Biochemist: The target is the outer membrane protein assembly factor BamA from Phascolarctobacterium succinatutens, or possibly one domain of it: MQQHPNYLDENFGLTNSVTLMRVFDSRDNVFNPTEGQRFALSAEFAGKAFGGEFDFNKYTAESRHYLKVGRSQVVALRATMGYAEGHMPENGKFSVGGSDTLRGYEDEQFKGDKMIAATAEYRFPISNKIQGVVFSDIGKAWDGDHYKLNDLEASAGVGVRVTTPIGPIRIDYAQGSEGGKTHFSFGGQF

The starting design is a 65-residue minibinder: SHRLRIFIAIPLDTGEIVVVVVDDDDDVVVPEDDVVDFIIDYLARRRPSGDRTGEYDFIIFIFNL

Structure prediction before any mutation:
């Protein structure tokens, strides 16, 4: 996690925007989906007219699918595509890497005005409060005019989800191109 | 080191204004998808049918304070 200990550039990272969003959601529940799908499209428009420093348009499309397999197992699939144009601050660019996008890589390891990320995850009960997962992630972010589909990074790994009174905890180990990495996260999975 | 983000969501079908205020700190930032899912869950509970399945279309204003 990168911190900003100095705010002398008070407009650095300041963005006000309007987003148009369409979401179709047929998931059986939000916090531990076992069947259904979620499809989301968004268009974000940021500009000085909204009090921000930067003018840009940022578009995202995401699809999630959940399939019950066997008695108690779930295959969860997610694909996300991002496209942006204009003058964005670095903290507004798409980022890929870390526990939520591409496990086995550093947080925000790849940044850019274009991104692709996809995950396939097999989820199975270990006990009443512990779920096991096996997964594979692929993705990257780039600056420039083109998606570089021959330049994607990939990883595979295993993990557990532990239900606690204060919320779920996720622990994942993933092997990427630069070695293995363990991720600890609080909160629900996709 | 706390930052406030204000989400003002307006569903296109009802025009009802839904305001969500998120208090992020340097170590915990609430993902936008979680805010959107919270809004969808709130709206689904207010449907006469109670059926959460379907399309949700909104305009969302996002302000960083």
């Amino acid at each position: 996690m990168q911190q900003h200990p100095n705010y002398l550039d008070e407009n650095f990272g300041l963005t006000n925007s309007v987003t148009l969003m369409r979401v179709f959601d047929s998931r059986d529940n939000v916090f531990n989906p076992t069947e259904g799908q979620r499809f989301a499209l968004s268009a974000e428009f940021a500009g000085k007219a909204f009090g921000g420093e930067f003018d840009f348009n940022k578009y995202t499309a995401e699809s999630r699918h959940y399939l019950k397999v066997g008695r108690s197992q779930v295959v969860a699939l997610r694909a996300t595509m991002g496209y942006a144009e204009g003058h964005m601050p670095e903290n507004g660019k798409f980022s890929v890497g870390g526990s939520d996008t591409l496990r086995g890589y550093e947080d925000e390891q790849f940044k850019g005005d274009k991104m692709i990320a996809a995950t396939a995850e097999y989820r199975f009960p270990i006990s009443n409060k512990i779920q096991g997962v096996v997964f594979s992630d692929i993705g990257k972010a780039w600056d420039g005019d083109h998606y570089k589909l021959n330049d994607l990074e990939a990883s595979a790994g295993v993990g557990v989800r532990v239900t606690t009174p204060i919320g779920p905890i996720r622990i994942d180990y993933a092997q990427g191109s630069e070695g293995g990495k363990t991720h600890f996260s609080f909160g629900g999975q996709f | 080191s706390h930052r406030l983000r204000i989400f003002i969501a307006i569903p296109l079908d009802t025009g009802e204004i839904v305001v969500v205020v998120v208090d992020d700190d340097d170590d915990v930032v609430v993902p936008e998808d979680d805010v959107v899912d919270f809004i969808i869950d709130y709206l689904a509970r207010r449907r006469p049918s109670g059926d959460r399945t379907g399309e949700y279309d909104f305009i969302i204003f996002i302000f960083n304070l």

Where do they meet?

Structural biologist: The binder's third strand pairs, backbone to backbone, with the target from Ser17 to Asp25. Beside it, the binder's helix lays Val36 and Ile40 on target Met21 and Val23, while its Asp33 and Asp37 face target Arg27, Arg38 and Arg64. All structures and binding effects here are computed, not measured.

Biochemist: In the first round, is the binder edit Ile62→Thr deleterious to binding?

Structural biologist: No, it is predicted to be advantageous, and it becomes the baseline. This third-strand residue keeps its backbone hydrogen bond to target Ser17, while binder Arg52 loses one to target Arg27. Threonine keeps the branched shape that strands favor and adds polarity, but the contacts don't explain the gain.

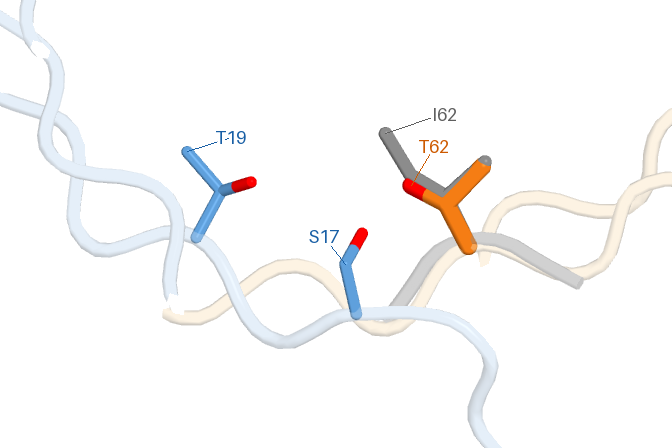
Ile62→Thr near target Ser17 and Thr19, with the old side chain gray, the new one orange and target residues blue. The close-ups each come from a single predicted structure, whose polar contacts are dashed; the text goes by what most predictions agree on, which may be fewer bonds.

Biochemist: Is Arg52→Trp an upgrade?

Structural biologist: No, a predicted downgrade. In the binder loop before the third strand, arginine forms a salt bridge with target Asp25, despite lying near target Arg27. Tryptophan rests on target Asn29 and Val30 instead, and the helix's salt bridges rearrange. A bulky ring may sit awkwardly against this polar target loop.

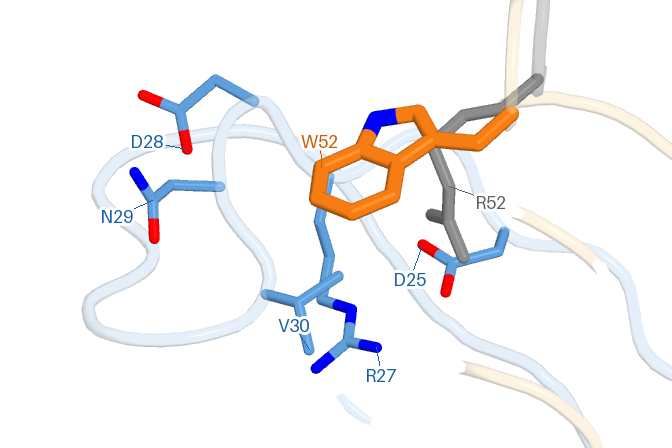
Arg52→Trp with target Asp25, Arg27, Asp28, Asn29 and Val30.

Biochemist: Does the Asp37→Glu variant show enhanced affinity over the baseline?

Structural biologist: No, predicted affinity is greatly diminished. From the helix, aspartate bridges to target Arg27 and Arg38 and touches Val30. Glutamate gives up all of that and pairs with target Arg64, which binder Asp33 loses. The charge is unchanged, so the extra methylene probably puts it in the wrong place.

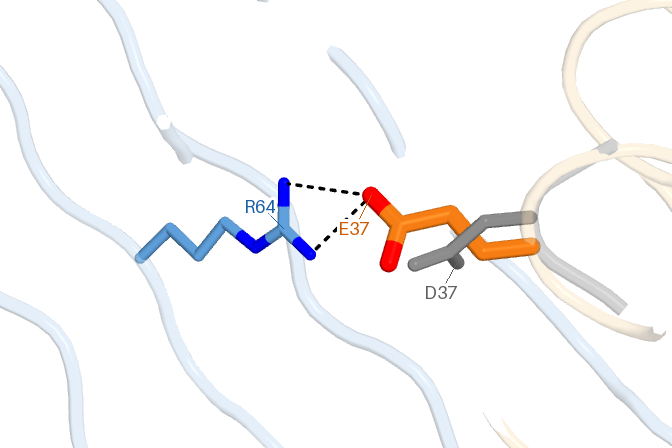
Asp37→Glu with target Arg64, the old binder overlaid on the new pose.

Biochemist: Briefly, how does Asp33→Trp change binding?

Structural biologist: It erodes predicted binding. This helix aspartate pairs with target Arg38 and Arg64, though it also lies near the like-charged Glu62. Tryptophan trades those salt bridges for contact with target Met21, Ala40 and Thr60. This edit alone cannot separate the cost of lost charge from that of added bulk.

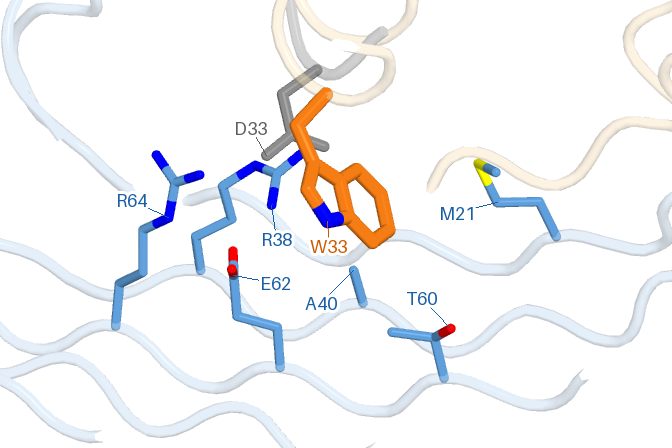
Asp33→Trp among target Met21, Arg38, Ala40, Thr60, Glu62 and Arg64.

Biochemist: Could Ile10→Arg give the binder a tighter hold?

Structural biologist: Yes, a much tighter predicted hold, and it joins Thr62 in the baseline. Neither side chain at this first-strand position touches the target steadily. Elsewhere, binder Asp37 adds a salt bridge to target Arg64 and eases away from the like-charged Asp25. Binder Ile40 now meets target Asp25, and binder Asp41 meets target Val30, while binder Arg52 leaves both its partner Asp25 and the repelling Arg27. The effect looks indirect, perhaps a reseating of the helix.

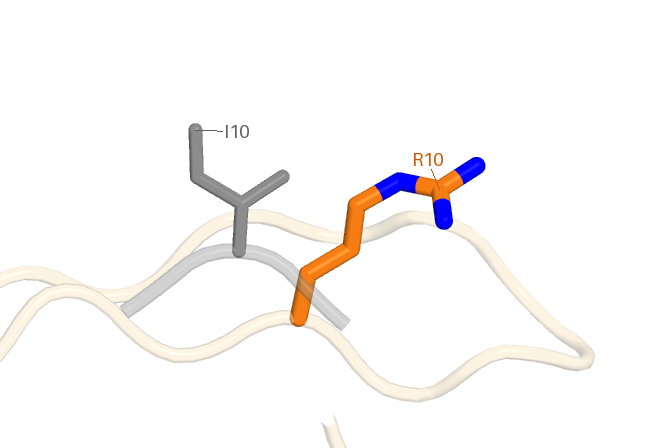
Ile10→Arg, the old binder overlaid on the new pose, with no target residue near enough to draw.

Biochemist: True or false: relative to the baseline, Thr53→Ile would favor binding.

Structural biologist: False; predicted binding is essentially unaffected, so threonine stays. Both branched side chains lie against target Phe24 and Ser26 from this binder loop, suggesting that the hydroxyl matters little.

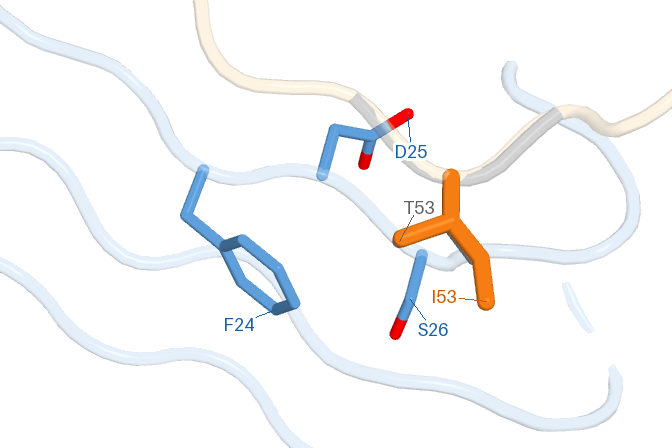
Thr53→Ile beside target Phe24, Asp25 and Ser26.

Biochemist: Is Arg52→Lys deleterious?

Structural biologist: No, it is neutral in the prediction. In this baseline, arginine only grazes the target around Asp25 to Val30. Lysine touches target Asp28 and hydrogen-bonds to its backbone, without evident benefit. Either flexible, positive side chain seems acceptable.

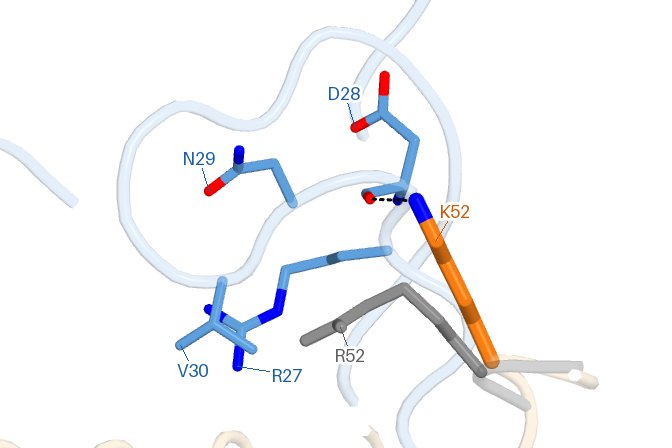
Arg52→Lys alongside target Arg27, Asp28, Asn29 and Val30.

Biochemist: Is Asn64→Phe an upgrade?

Structural biologist: No, more of a predicted sidegrade. At the third strand's end, asparagine touches target Leu14 and hydrogen-bonds to the backbone of Thr15. Phenylalanine leans on target Gly13 and Thr15 instead, keeping the bond from its own backbone to target Asn16. New packing may offset the lost hydrogen bond.

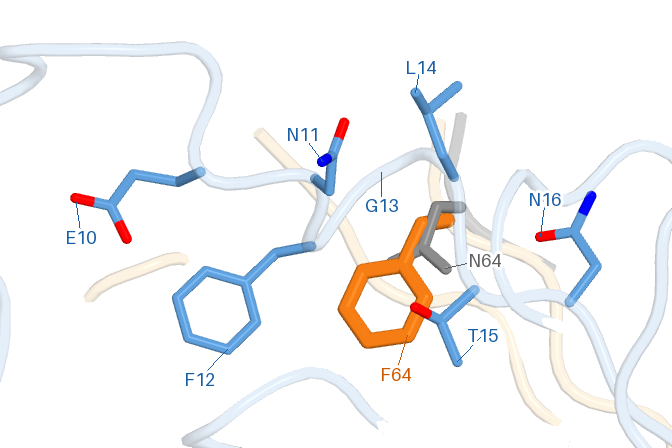
Asn64→Phe with the target stretch from Glu10 to Asn16.

Biochemist: Does the Phe58→Tyr variant show enhanced affinity?

Structural biologist: No, computed affinity is diminished. In mid-strand, phenylalanine covers target Met21 and Val23 and pairs with the Met21 backbone. Tyrosine touches only Val23, and its backbone bond moves there too. Binder Asn64 also loses its bond to target Thr15. The hydroxyl may be unwelcome on this nonpolar patch, making the strand slip.

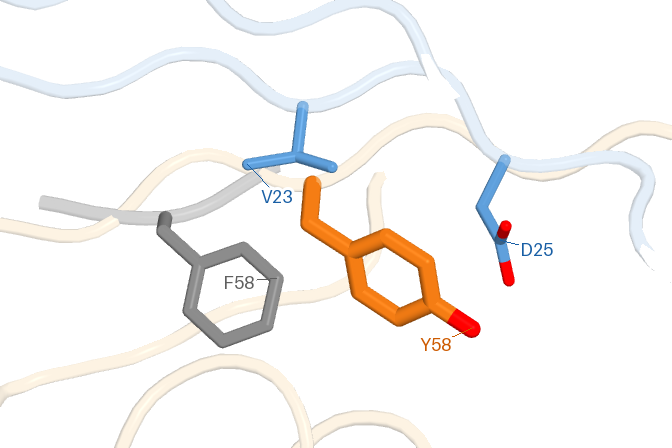
Phe58→Tyr with target Val23 and Asp25, the old binder overlaid on the new pose.

Biochemist: What does Asp33→Thr do to binding?

Structural biologist: It leaves predicted binding about as is. Threonine merely brushes target Arg38 and Arg64, losing the salt bridges but also the repulsion from target Glu62. The charge therefore seems dispensable, which points to bulk as tryptophan's problem here.

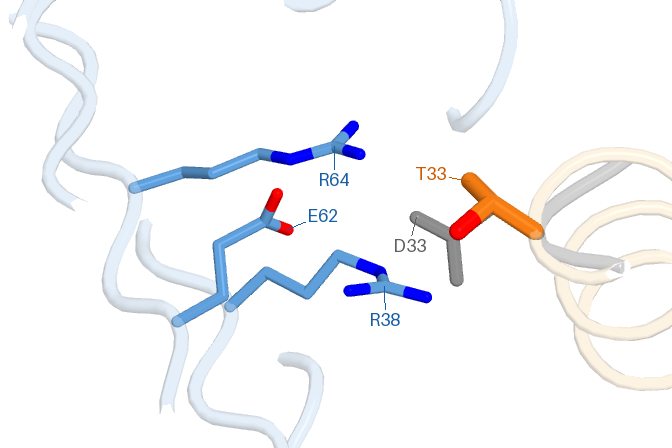
Asp33→Thr facing target Arg38, Glu62 and Arg64.

Biochemist: Could Ile59→Leu tighten the hold?

Structural biologist: No, the modelled hold stays similar. Isoleucine in the pairing strand rests on target Leu20, whereas leucine only skims Val18 through Leu20. Close packing here apparently contributes little.

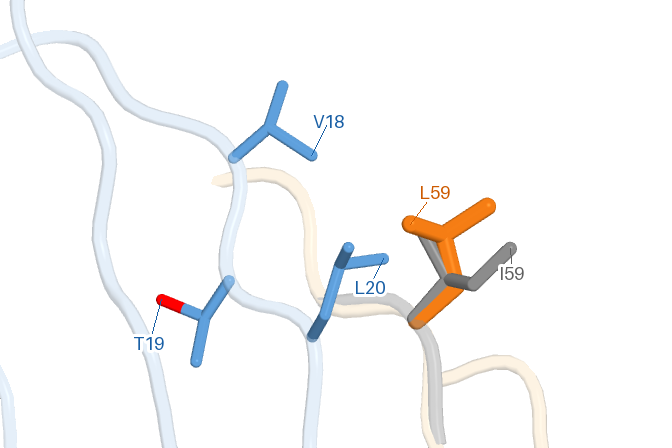
Ile59→Leu opposite target Val18, Thr19 and Leu20.

Biochemist: True or false: Leu65→Glu would favor binding.

Structural biologist: False; binding is expected to be about the same. The binder's terminal leucine has no lasting target contact. Glutamate reaches target Leu14, and binder Asn64 now bonds to the backbone of target Thr15 through its own backbone. These adjustments at the edge seem to matter little.

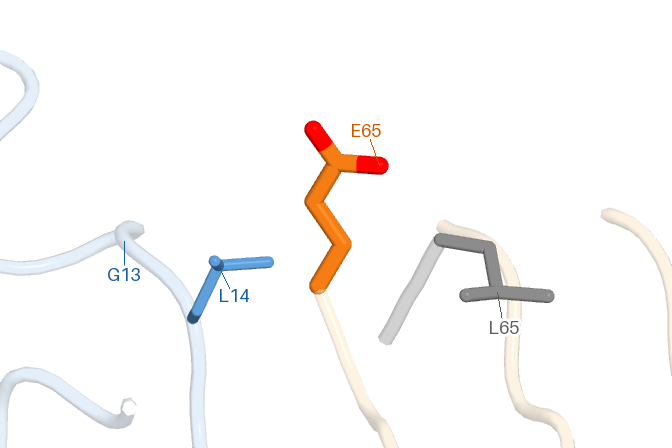
Leu65→Glu near target Gly13 and Leu14, the old binder overlaid on the new pose.

Biochemist: Is Asn64→Glu deleterious?

Structural biologist: No, it is predicted to be neutral. Glutamate preserves the contact with target Leu14 and the hydrogen bonds to Thr15 and Asn16, and adds packing against Thr15. Amide, aromatic and acid all fare alike here, perhaps because each keeps the backbone bond to Asn16.

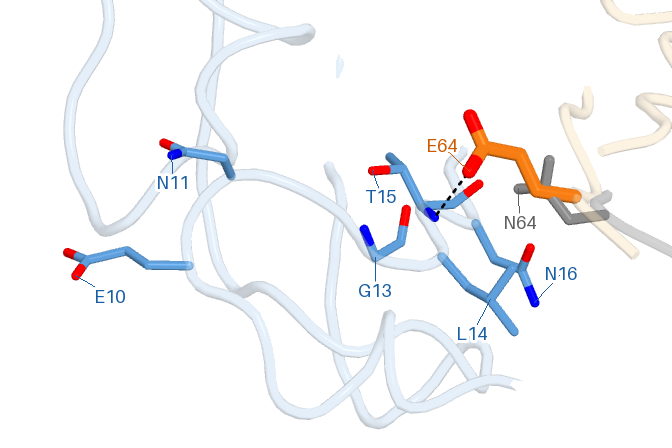
Asn64→Glu with nearby target residues, including Leu14, Thr15 and Asn16.

Biochemist: Is Tyr56→Arg an upgrade?

Structural biologist: No, a large predicted downgrade. Tyrosine's backbone pairs with target Val23, but arginine's pairs with Asp25, again suggesting a slipped strand. Binder Asp37, Ile40 and Thr53 lose target Arg64, Val23 and Phe24, respectively. The ring may help keep strand and helix aligned in a way a flexible, charged chain cannot.

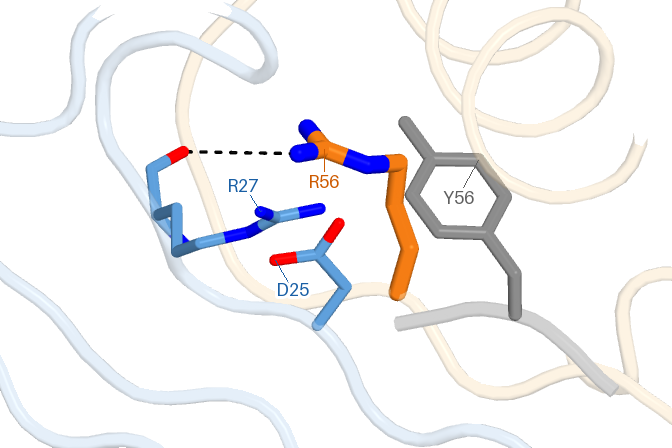
Tyr56→Arg with target Asp25 and Arg27, the old binder overlaid on the new pose.

Biochemist: Does the Asp37→Trp variant show enhanced affinity over the baseline?

Structural biologist: No, modelled affinity is sharply diminished. Tryptophan lies on target Val30 and Phe31 but forfeits the salt bridges to Arg27, Arg38 and Arg64. Binder Asp41 loses target Val30 and Phe31, and binder Ile40 loses target Asp25. Taken with the glutamate result, this suggests that the site needs both negative charge and short reach.

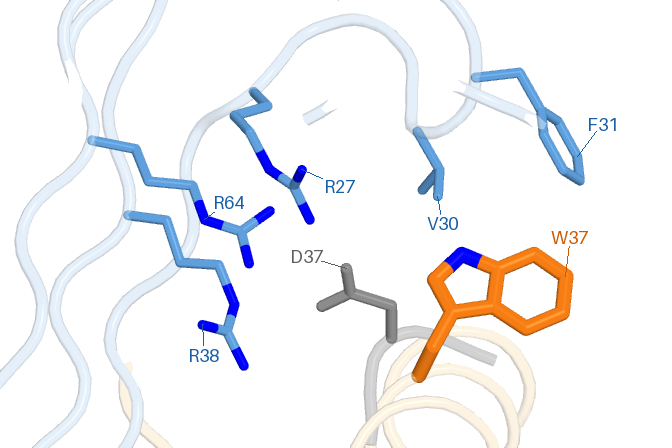
Asp37→Trp among target Arg27, Val30, Phe31, Arg38 and Arg64.

Biochemist: Briefly, how does Phe61→Tyr change binding?

Structural biologist: It leaves computed binding much as it is. Either ring sits on target Val18. The hydroxyl presumably has room here, unlike at binder position 58.

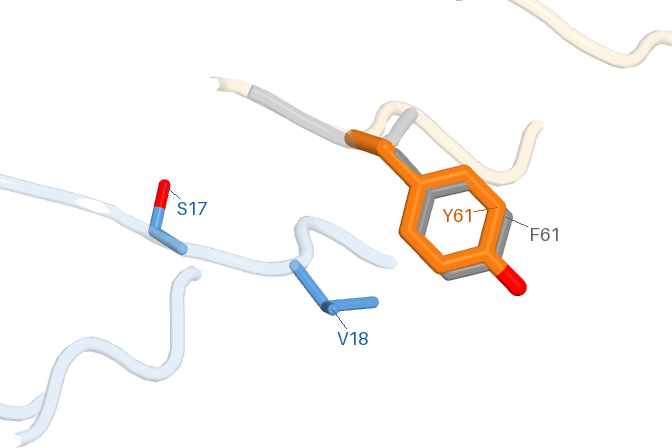
Phe61→Tyr beside target Ser17 and Val18.

Biochemist: Could Glu55→Asn give a tighter hold?

Structural biologist: No, the predicted hold is similar. Both residues lean on target Phe24 from the pairing strand. Glutamate's starting salt bridge to target Arg22 is already absent in this baseline, so removing the charge probably costs little.

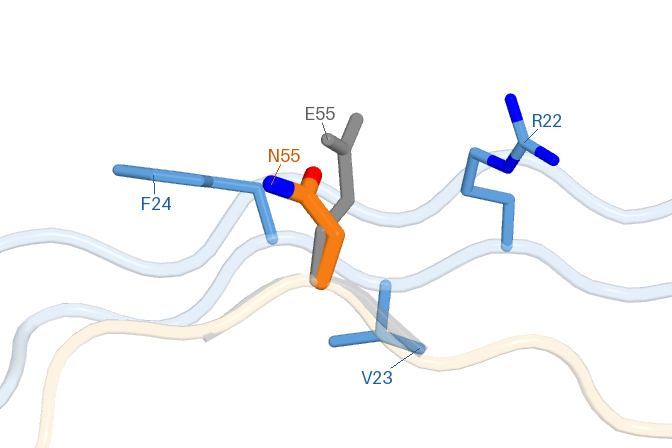
Glu55→Asn near target Arg22, Val23 and Phe24.

Biochemist: Which design comes out best overall?

Structural biologist: The one carrying Ile62→Thr and Ile10→Arg. It is predicted to bind far better than the start, with a confidently modelled interface. Its sequence is: SHRLRIFIARPLDTGEIVVVVVDDDDDVVVPEDDVVDFIIDYLARRRPSGDRTGEYDFIIFTFNL

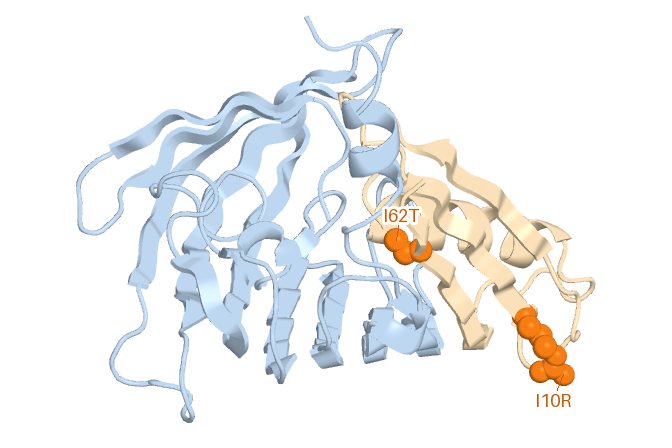
The final complex, with the target pale blue, the binder pale orange and the side chains that differ from the start as orange spheres.

Biochemist: So what does this target want from a binder?

Structural biologist: The predictions favor a strand, binder Gly54 to Thr62, paired in register with target Asp25 to Ser17. Binder Tyr56 appears to support that alignment, and Phe58 supplies a nonpolar ring for target Met21 and Val23. On the helix, they favor a short acid, Asp37, placed among target Arg27, Arg38 and Arg64. Binder Val36 and Ile40 also cover target Met21 and Val23, though neither is varied here. Threonine at binder position 62 and arginine at 10 are preferred, probably for indirect reasons.

Binder positions 53, 55, 59, 61, 64 and 65 tolerate the substitutions tried, as do 33 with threonine and 52 with lysine. The predictions argue against tryptophan at 33, 37 or 52, a longer acid at 37, arginine at 56 and a ring hydroxyl at 58.